Nanobody designs against a Cytophagales ribonuclease P protein component

Target sequence: MKQTFTKSERLCSKKTIGQLFQKGSATTRTFYLFPFRLLYRTDADRTDPLPAILITVSSRNFKKAVDRNLIRRRVREAYRLNKSLLFGTPEKPKQPPSYIVFLYTAREKISFEEIEKSMKLALGRV

Starting nanobody, numbered sequentially along the chain: EVQLQASGGGFVQPGGSLRLSCAASGYTRGINWLGWFRQAPGKEREFVSAINWYVGDTTYYADSVKGRFTISRDNSKNTVYLQMNSLRAEDTATYYCAPLNTKYGSTSGYTYSYWGQGTQVTVSS

The predicted pose of the binder on its target:
Amino acid sequence: MKQTFTKSERLCSKKTIGQLFQKGSATTRTFYLFPFRLLYRTDADRTDPLPAILITVSSRNFKKAVDRNLIRRRVREAYRLNKSLLFGTPEKPKQPPSYIVFLYTAREKISFEEIEKSMKLALGRV
Amino acid sequence: EVQLQASGGGFVQPGGSLRLSCAASGYTRGINWLGWFRQAPGKEREFVSAINWYVGDTTYYADSVKGRFTISRDNSKNTVYLQMNSLRAEDTATYYCAPLNTKYGSTSGYTYSYWGQGTQVTVSS
């Protein structure tokens, strides 16, 4: 089976994004794992088996759009290749969240290899 | 609720092959992992193999079957297969398929109500 990334896996709803970034929300969980700040939540109304995700890269940290797009592409590829980890393992299975935001917080363009290492750990924790 | 039906067992000589099928019907969106288990008479049920239902190139095998058994999924048929090659007498057992979820993370308590009667594999000369 191909490792794909479909339209339903793209988080586009302004309402949902706003809820995820709302400070003090009891339903949104967060943690830091370099180079990411993760925000995630589960919505009982969402029936898709995979989360909808958003990858953000600050224009304050990266002024050139080409740099931001490179980072997004690396993060998206790391996610695409490793998203099976959202389901845990056969010995310790888990449910993926409904929504995940990856905030890229590093001030440099880090390598794909380092992004992927952190992605694997982050997907196991959400 | 999901329904799982295991089939394809039979009698085979040592060194032979069989392919088991696990057909899923009903509510399949709740499946995360689908696993094969087996139980020989007088022994505890043991894990054989598992495949991720949605990201199907991620597979797991018990050490006793690695290199001899292959798990696969046909997305168009909602069916998972276990190809068993180089069969040995110790592979004789009733084989069951079951969904794996959070409660499978314990040492027991697999959802026996989903196991049905299983499918018998007998390897003897």
């Amino acid at each position: 089976m191909k490792q794909t990334f479909t339209k339903s896996e793209r988080l586009c709803s302004k309402k949902t994004i706003g809820q995820l970034f709302q400070k003090g929300s009891a339903t949104t969980r967060t943690f830091y794992l370099f180079p990411f700040r993760l925000l995630y939540r589960t919505d009982a109304d969402r029936t898709d088996p995979l989360p909808a995700i958003l990858i953000t890269v600050s224009s304050r940290n990266f002024k050139k759009a080409v740099d931001r797009n490179l980072i997004r592409r690396r993060v998206r590829e790391a996610y695409r290749l490793n998203k099976s980890l959202l389901f845990g393992t056969p010995e310790k299975p888990k449910q993926p969240p409904s929504y995940i935001v990856f905030l890229y917080t590093a001030r440099e363009k880090i390598s794909f290899e380092e992004i992927e290492k952190s992605m694997k750990l982050a997907l196991g924790r959400v | 609720e999901v329904q799982l039906q295991a089939s394809g067992g039979g009698f085979v000589q040592p060194g032979g092959s069989l392919r088991l099928s696990c057909a899923a019907s009903g509510y399949t969106r709740g499946i995360n992992w689908l696993g094969w288990f087996r139980q020989a008479p007088g022994k505890e049920r043991e894990f054989v193999s598992a495949i991720n239902w949605y990201v199907g190139d991620t597979t797991y095998y018990a050490d006793s079957v690695k290199g001899r058994f292959t798990i696969s999924r046909d997305n168009s048929k909602n069916t998972v297969y276990l190809q068993m090659n180089s069969l040995r007498a110790e592979d004789t057992a009733t084989y069951y398929c079951a969904p794996l979820n959070t409660k499978y993370g314990s040492t027991s308590g697999y959802t026996y109500s989903y196991w049905g009667q299983g499918t018998q594999v007998t390897v003897s000369s």

Nothing here comes from experiment: the structures and the effects on binding are all computed predictions.

Mutant 1. The binder takes asparagine in place of Val55 and phenylalanine in place of Gly56, both in CDR2, and tyrosine in place of Asn101 in CDR3. It is predicted to bind worse than the starting design, which remains the running best. In that design Val55 rests against the target's helical Lys83 and Ser84, Gly56 makes no lasting contact, and Asn101 only grazes the target's Pro93. The mutant has no reliable placement, so its contacts are unknown, but polar asparagine may suit the helix surface less well than valine.

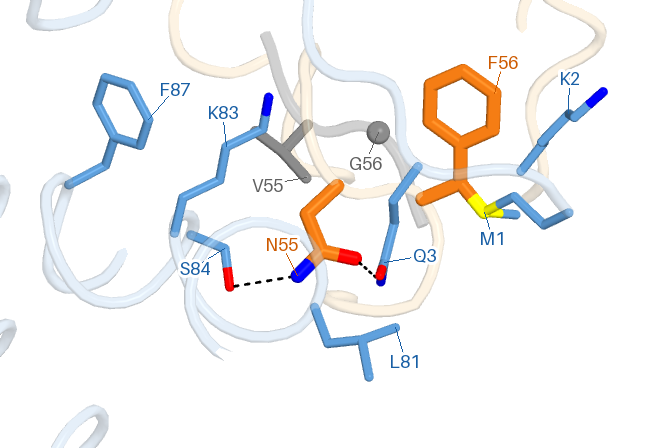
Asparagine in place of Val55 and phenylalanine in place of Gly56 near target Gln3, Lys83 and Ser84, with old side chains gray, new ones orange and target residues blue. Dashes in these pictures mark polar contacts in a single prediction; a bond that most other predictions lack is treated as absent in the text.

Mutant 2. With alanine in place of Asn32 in CDR1 and histidine in place of Asn52 in CDR2, the design scores below the running best. Both asparagines lie against the target's Phe87, and Asn32 also hydrogen-bonds to the backbone of target Lys94. The mutant's position is uncertain. Shrinking one side chain and enlarging the other could spoil the fit around the Phe87 ring.

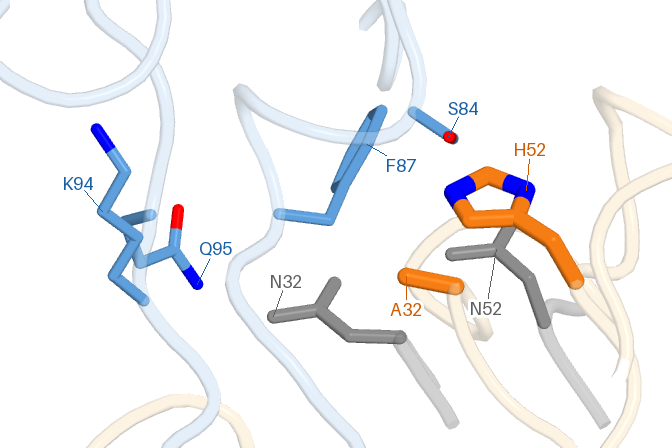
Alanine in place of Asn32 and histidine in place of Asn52, with target Phe87 and Lys94.

Mutant 3. This one carries methionine in place of Arg29 and glutamine in place of Trp33 in CDR1, plus phenylalanine in place of Trp53 in CDR2. It is predicted to bind far worse than the running best. Arg29 hydrogen-bonds to the backbone of target Thr47, while Trp53 has no consistent contact. Trp33 covers the target from Phe87 through Pro90 and hydrogen-bonds to the Phe87 backbone. No dependable complex emerges, and losing that broad ring is a plausible cause, though it is not tested alone.

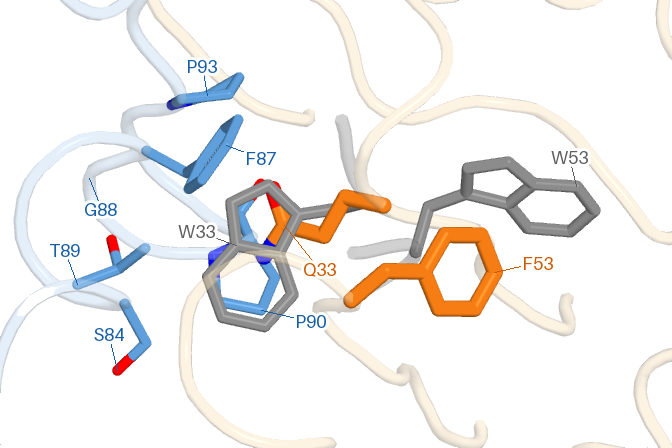
Glutamine in place of Trp33 and phenylalanine in place of Trp53, overlaid on the earlier design's pose beside target Phe87 through Pro90.

Mutant 4. Glutamate in place of Asn52, serine in place of Gly56 and, in CDR3, tyrosine in place of Thr102 give a design that scores below the running best. Thr102 originally just brushes the target's Pro93 and Lys94. The new contacts cannot be trusted, but glutamate puts a charge where neutral Asn52 meets the target's nonpolar Phe87, which may be unfavorable.

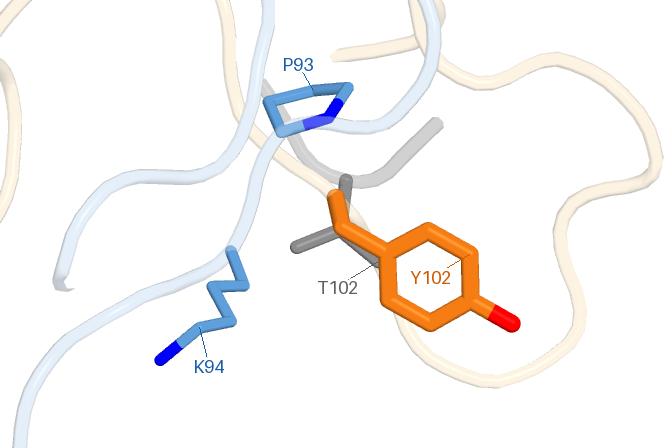
Tyrosine in place of Thr102, with target Pro93 and Lys94.

Mutant 5. The replacements are arginine in place of Asn32, leucine in place of Val55 and arginine in place of Asn101. Predicted binding is worse than for the running best, and the binder finds no clear position. Leucine keeps position 55 hydrophobic but changes its shape against target Lys83 and Ser84. The arginines add positive charge near the target's lysine-bearing loop, so either poor fit or repulsion could contribute.

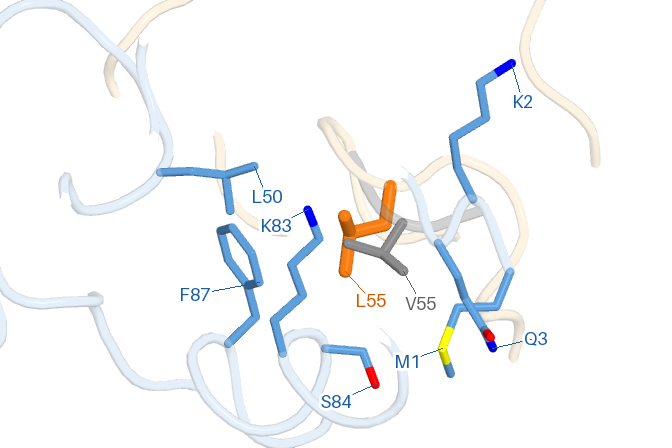
Leucine in place of Val55, with target Lys83, Ser84 and Phe87.

Mutant 6. With glycine in place of Asn52 and valine in place of Thr58 in CDR2, the mutant scores below the running best. Glycine leaves no side chain to meet the target's Phe87. Valine is about the size of threonine but lacks the hydroxyl for a hydrogen bond to target Ser84. The modelled complex is too uncertain to say which loss matters.

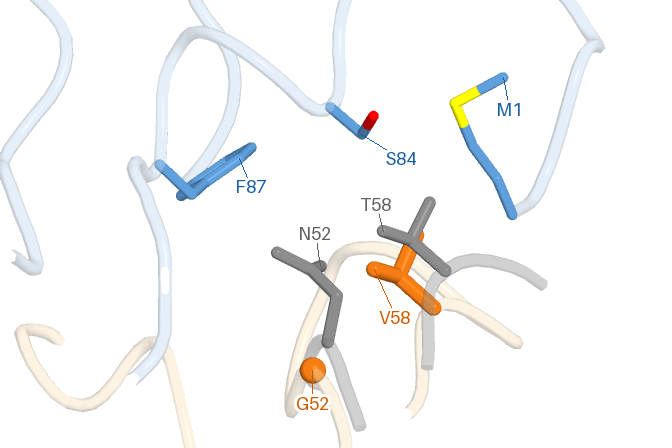
Valine in place of Thr58 and glycine in place of Asn52, with target Ser84 and Phe87.

Mutant 7. Leucine in place of Trp33, together with tyrosine in place of Asn101, is predicted to bind worse than the running best. Again there is no trustworthy pose. Leucine is hydrophobic but has neither tryptophan's flat face nor its ring NH, suggesting that nonpolar character alone may not satisfy the target's Phe87 to Pro90 stretch. The tyrosine, also present in mutant 1, could share the blame.

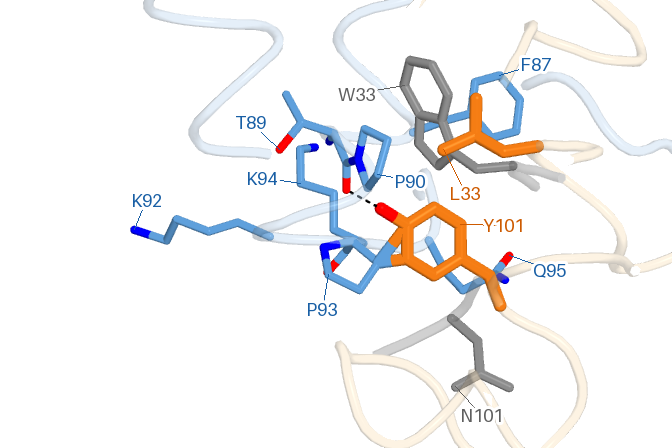
Leucine in place of Trp33 and tyrosine in place of Asn101, with target Phe87, Pro90 and Pro93.

Mutant 8. CDR2 receives glutamate in place of Gly56 and tryptophan in place of Asp57. The mutant scores about level with the running best, and the starting design is kept. Asp57's hydrogen bond to target Gln3 gives way to one from the backbone of Glu56, and Trp57 settles against target Met1. Binder Val55 gains contact with target Phe87, while binder Thr58 loses its hydrogen bond to target Ser84. The gains and losses appear to cancel.

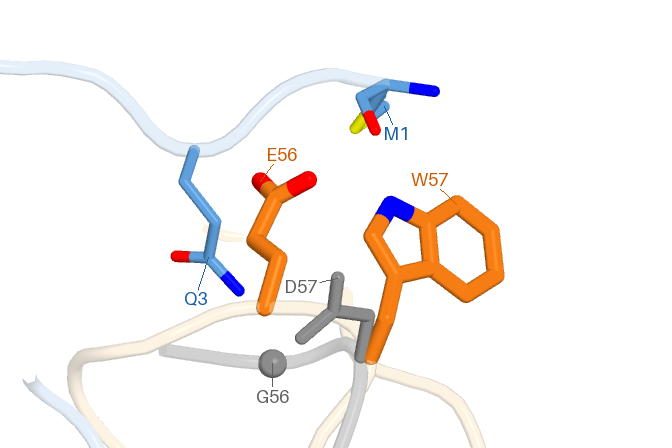
Tryptophan in place of Asp57 and glutamate in place of Gly56, with target Met1 and Gln3.

Mutant 9. With leucine in place of Tyr54 in CDR2 and arginine in place of Tyr104 in CDR3, the design is predicted to bind worse than the running best. Tyr54 lies against the target's Pro49 and Phe87, whereas Tyr104 has no regular partner. The mutant cannot be placed with confidence. A flat aromatic ring may fit against those cyclic residues better than branched leucine does.

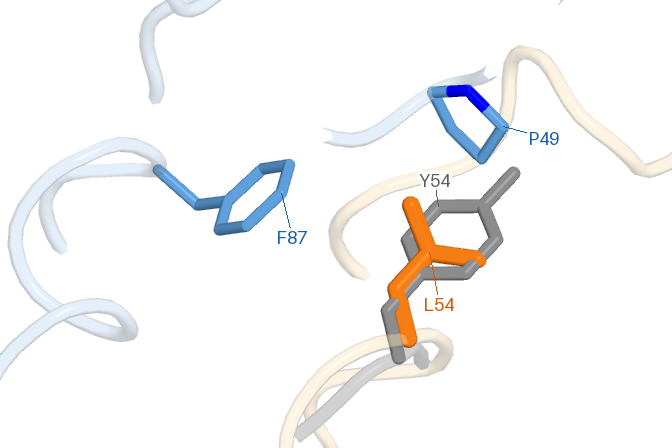
Leucine in place of Tyr54, with target Pro49 and Phe87.

Mutant 10. Proline in place of Tyr54 and valine in place of Leu100 in CDR3 send the score far below the running best. No credible pose results. Proline removes the aromatic ring beside target Pro49 and Phe87 and may bend CDR2, while the shorter valine may fail to reach target Pro90, which Leu100 touches.

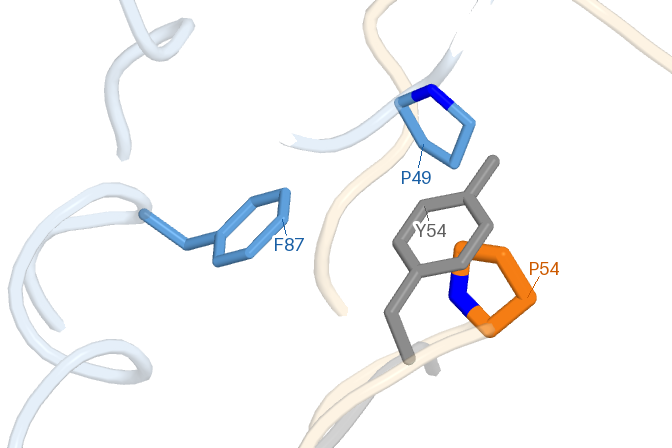
Proline in place of Tyr54, overlaid on the earlier design's pose beside target Pro49 and Phe87.

Mutant 11. This combines aspartate in place of Asn52, alanine in place of Asp57 and isoleucine in place of Asn101. It is predicted to bind worse than the running best, and its contacts are unresolved. Alanine cannot keep Asp57's hydrogen bond to target Gln3, although mutant 8 gives that up without net cost. Aspartate preserves asparagine's shape but brings a charge beside target Phe87, another hint that position 52 may be particular about its side chain.

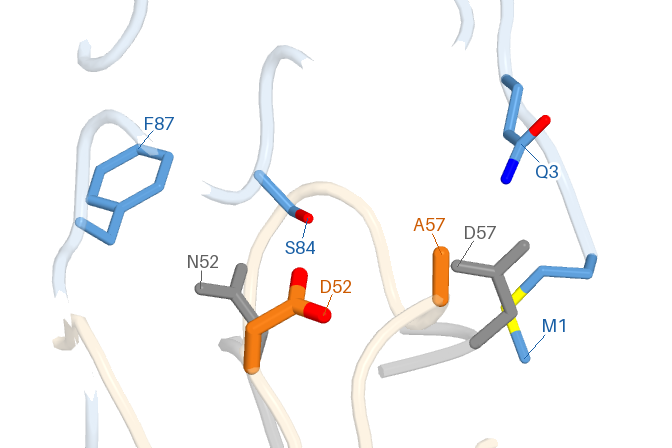
Alanine in place of Asp57 and aspartate in place of Asn52, with target Gln3 and Phe87.

Mutant 12. With histidine in place of Tyr54 and alanine in place of Gly56, the mutant is predicted to bind far better and becomes the running best. His54 keeps an aromatic ring against target Pro49 and Phe87. Ala56 touches target Met1 and hydrogen-bonds through its backbone to target Gln3. Binder Val55 reaches target Phe87, and binder Arg29 trades its bond to the target's Thr47 backbone for a salt bridge with Asp48. Binder Thr58 loses its hydrogen bond to target Ser84. Several of these shifts also occur in mutant 8, so the difference may lie in the smaller ring, the compact methyl group or the salt bridge. Neither replacement is tested alone.

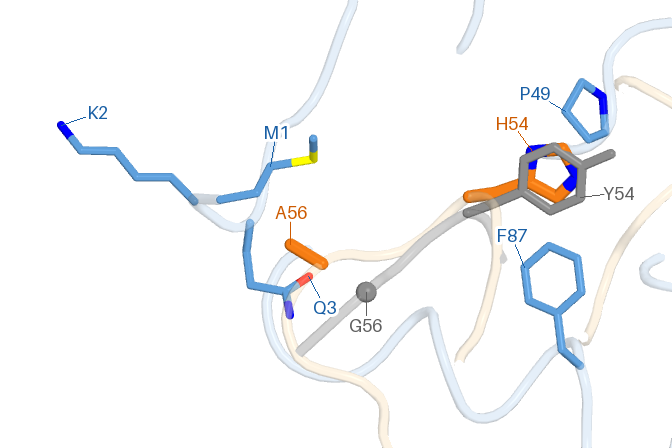
Histidine in place of Tyr54 and alanine in place of Gly56, with target Met1, Gln3, Pro49 and Phe87.

Mutant 13. Lysine in place of Arg29, tyrosine in place of Asp57 and phenylalanine in place of Asn101 yield a score below the running best, so mutant 12 stays. Where Asp57 only skims target Met1, Tyr57 spreads over Met1, Lys2 and Gln3 and hydrogen-bonds to the target's Arg80 backbone. Binder Thr58 regains its bond to target Ser84, and binder Tyr110 meets target Pro93. However, Lys29 drops the salt bridge and merely grazes target Thr47, Phe101 finds no partner, and Ala56 loses its hold on target Met1 and Gln3. The bulky tyrosine may displace its neighbor.

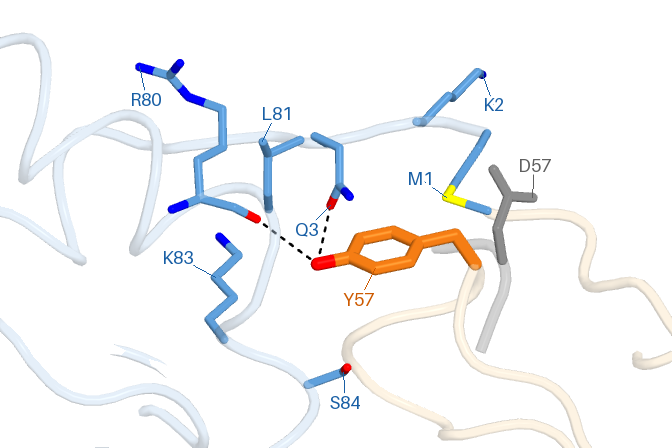
Tyrosine in place of Asp57, with target Met1, Lys2, Gln3 and Arg80.

Mutant 14. Given asparagine in place of Arg29 and serine in place of Trp33, the design is predicted to bind far worse than the running best. It has no convincing pose. Neutral asparagine cannot form the salt bridge to target Asp48, and serine is much too small to cover target Phe87, Thr89 and Pro90. As in mutants 3 and 7, the decline is consistent with a need for tryptophan here.

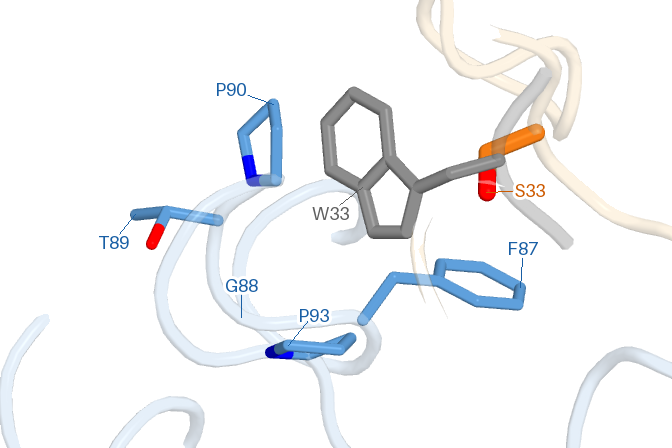
Serine in place of Trp33, overlaid on the earlier design's pose beside target Phe87, Thr89 and Pro90.

Mutant 15. The binder takes leucine in place of Asn32, glycine in place of Asp57 and threonine in place of Tyr104. It scores above mutant 12 and becomes the running best. Leu32 stays against target Phe87 but gives up the hydrogen bond that Asn32 makes to target Gln95 in mutant 12. Binder Trp33 now also reaches target Pro93. Neither Gly57 nor Thr104 holds a consistent contact, so the contacts say little about their roles. Leucine may be a better nonpolar partner for Phe87, but the gain belongs to the replacements together.

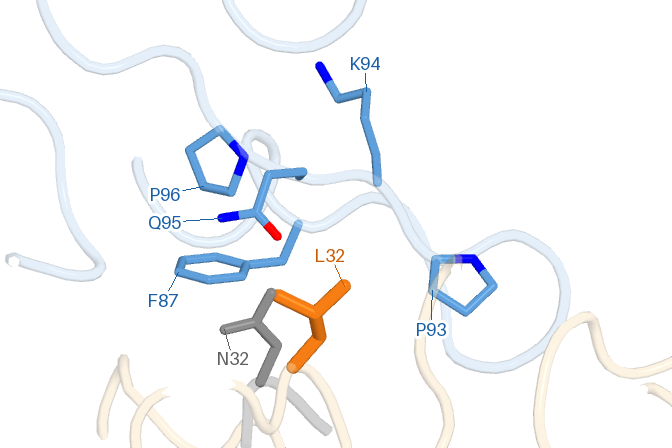
Leucine in place of Asn32, with target Phe87 and Gln95.

Mutant 15 is the best design overall, carrying Leu32, His54, Ala56, Gly57 and Thr104. It is predicted to bind far better than the start, with moderate confidence in the modelled interface.

Final sequence: EVQLQASGGGFVQPGGSLRLSCAASGYTRGILWLGWFRQAPGKEREFVSAINWHVAGTTYYADSVKGRFTISRDNSKNTVYLQMNSLRAEDTATYYCAPLNTKTGSTSGYTYSYWGQGTQVTVSS

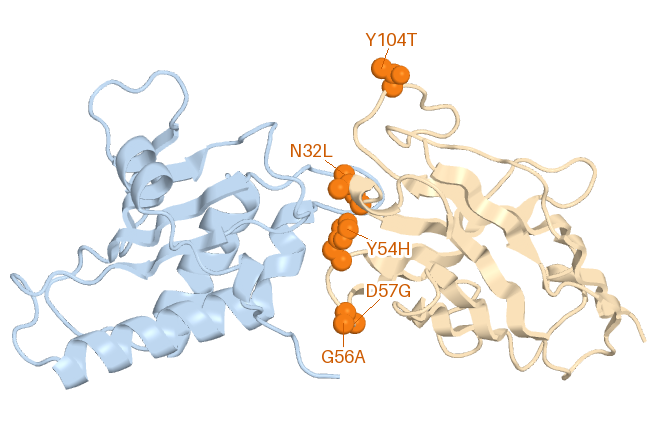
The final complex, with the target pale blue, the binder pale orange and side chains that differ from the start as orange spheres.

The predictions favor a binder that surrounds the target's Phe87 and covers the loop that follows. Leu32, Trp33, Asn52, His54 and Val55 all meet Phe87, with tryptophan also bonding to its backbone and extending to Pro90 and Pro93. The favored side chains are a medium nonpolar one at 32, tryptophan at 33, a neutral amide at 52, a small aromatic ring at 54 and valine at 55. Binder Ala50, Tyr60, Leu100 and Tyr110 supply nonpolar surface for target Pro90, while Thr58 rests on target Ser84 and Thr102 on target Pro93 and Lys94. Near target Met1 and Gln3, the best design has alanine at 56 and glycine at 57.

The predictions disfavor replacing Trp33 or Asn52, putting leucine or proline at 54, and enlarging Asn101. Mutants lacking Arg29 also score lower, although it shows no steady contact in the final model. Since every mutant combines replacements, each of these preferences is an inference.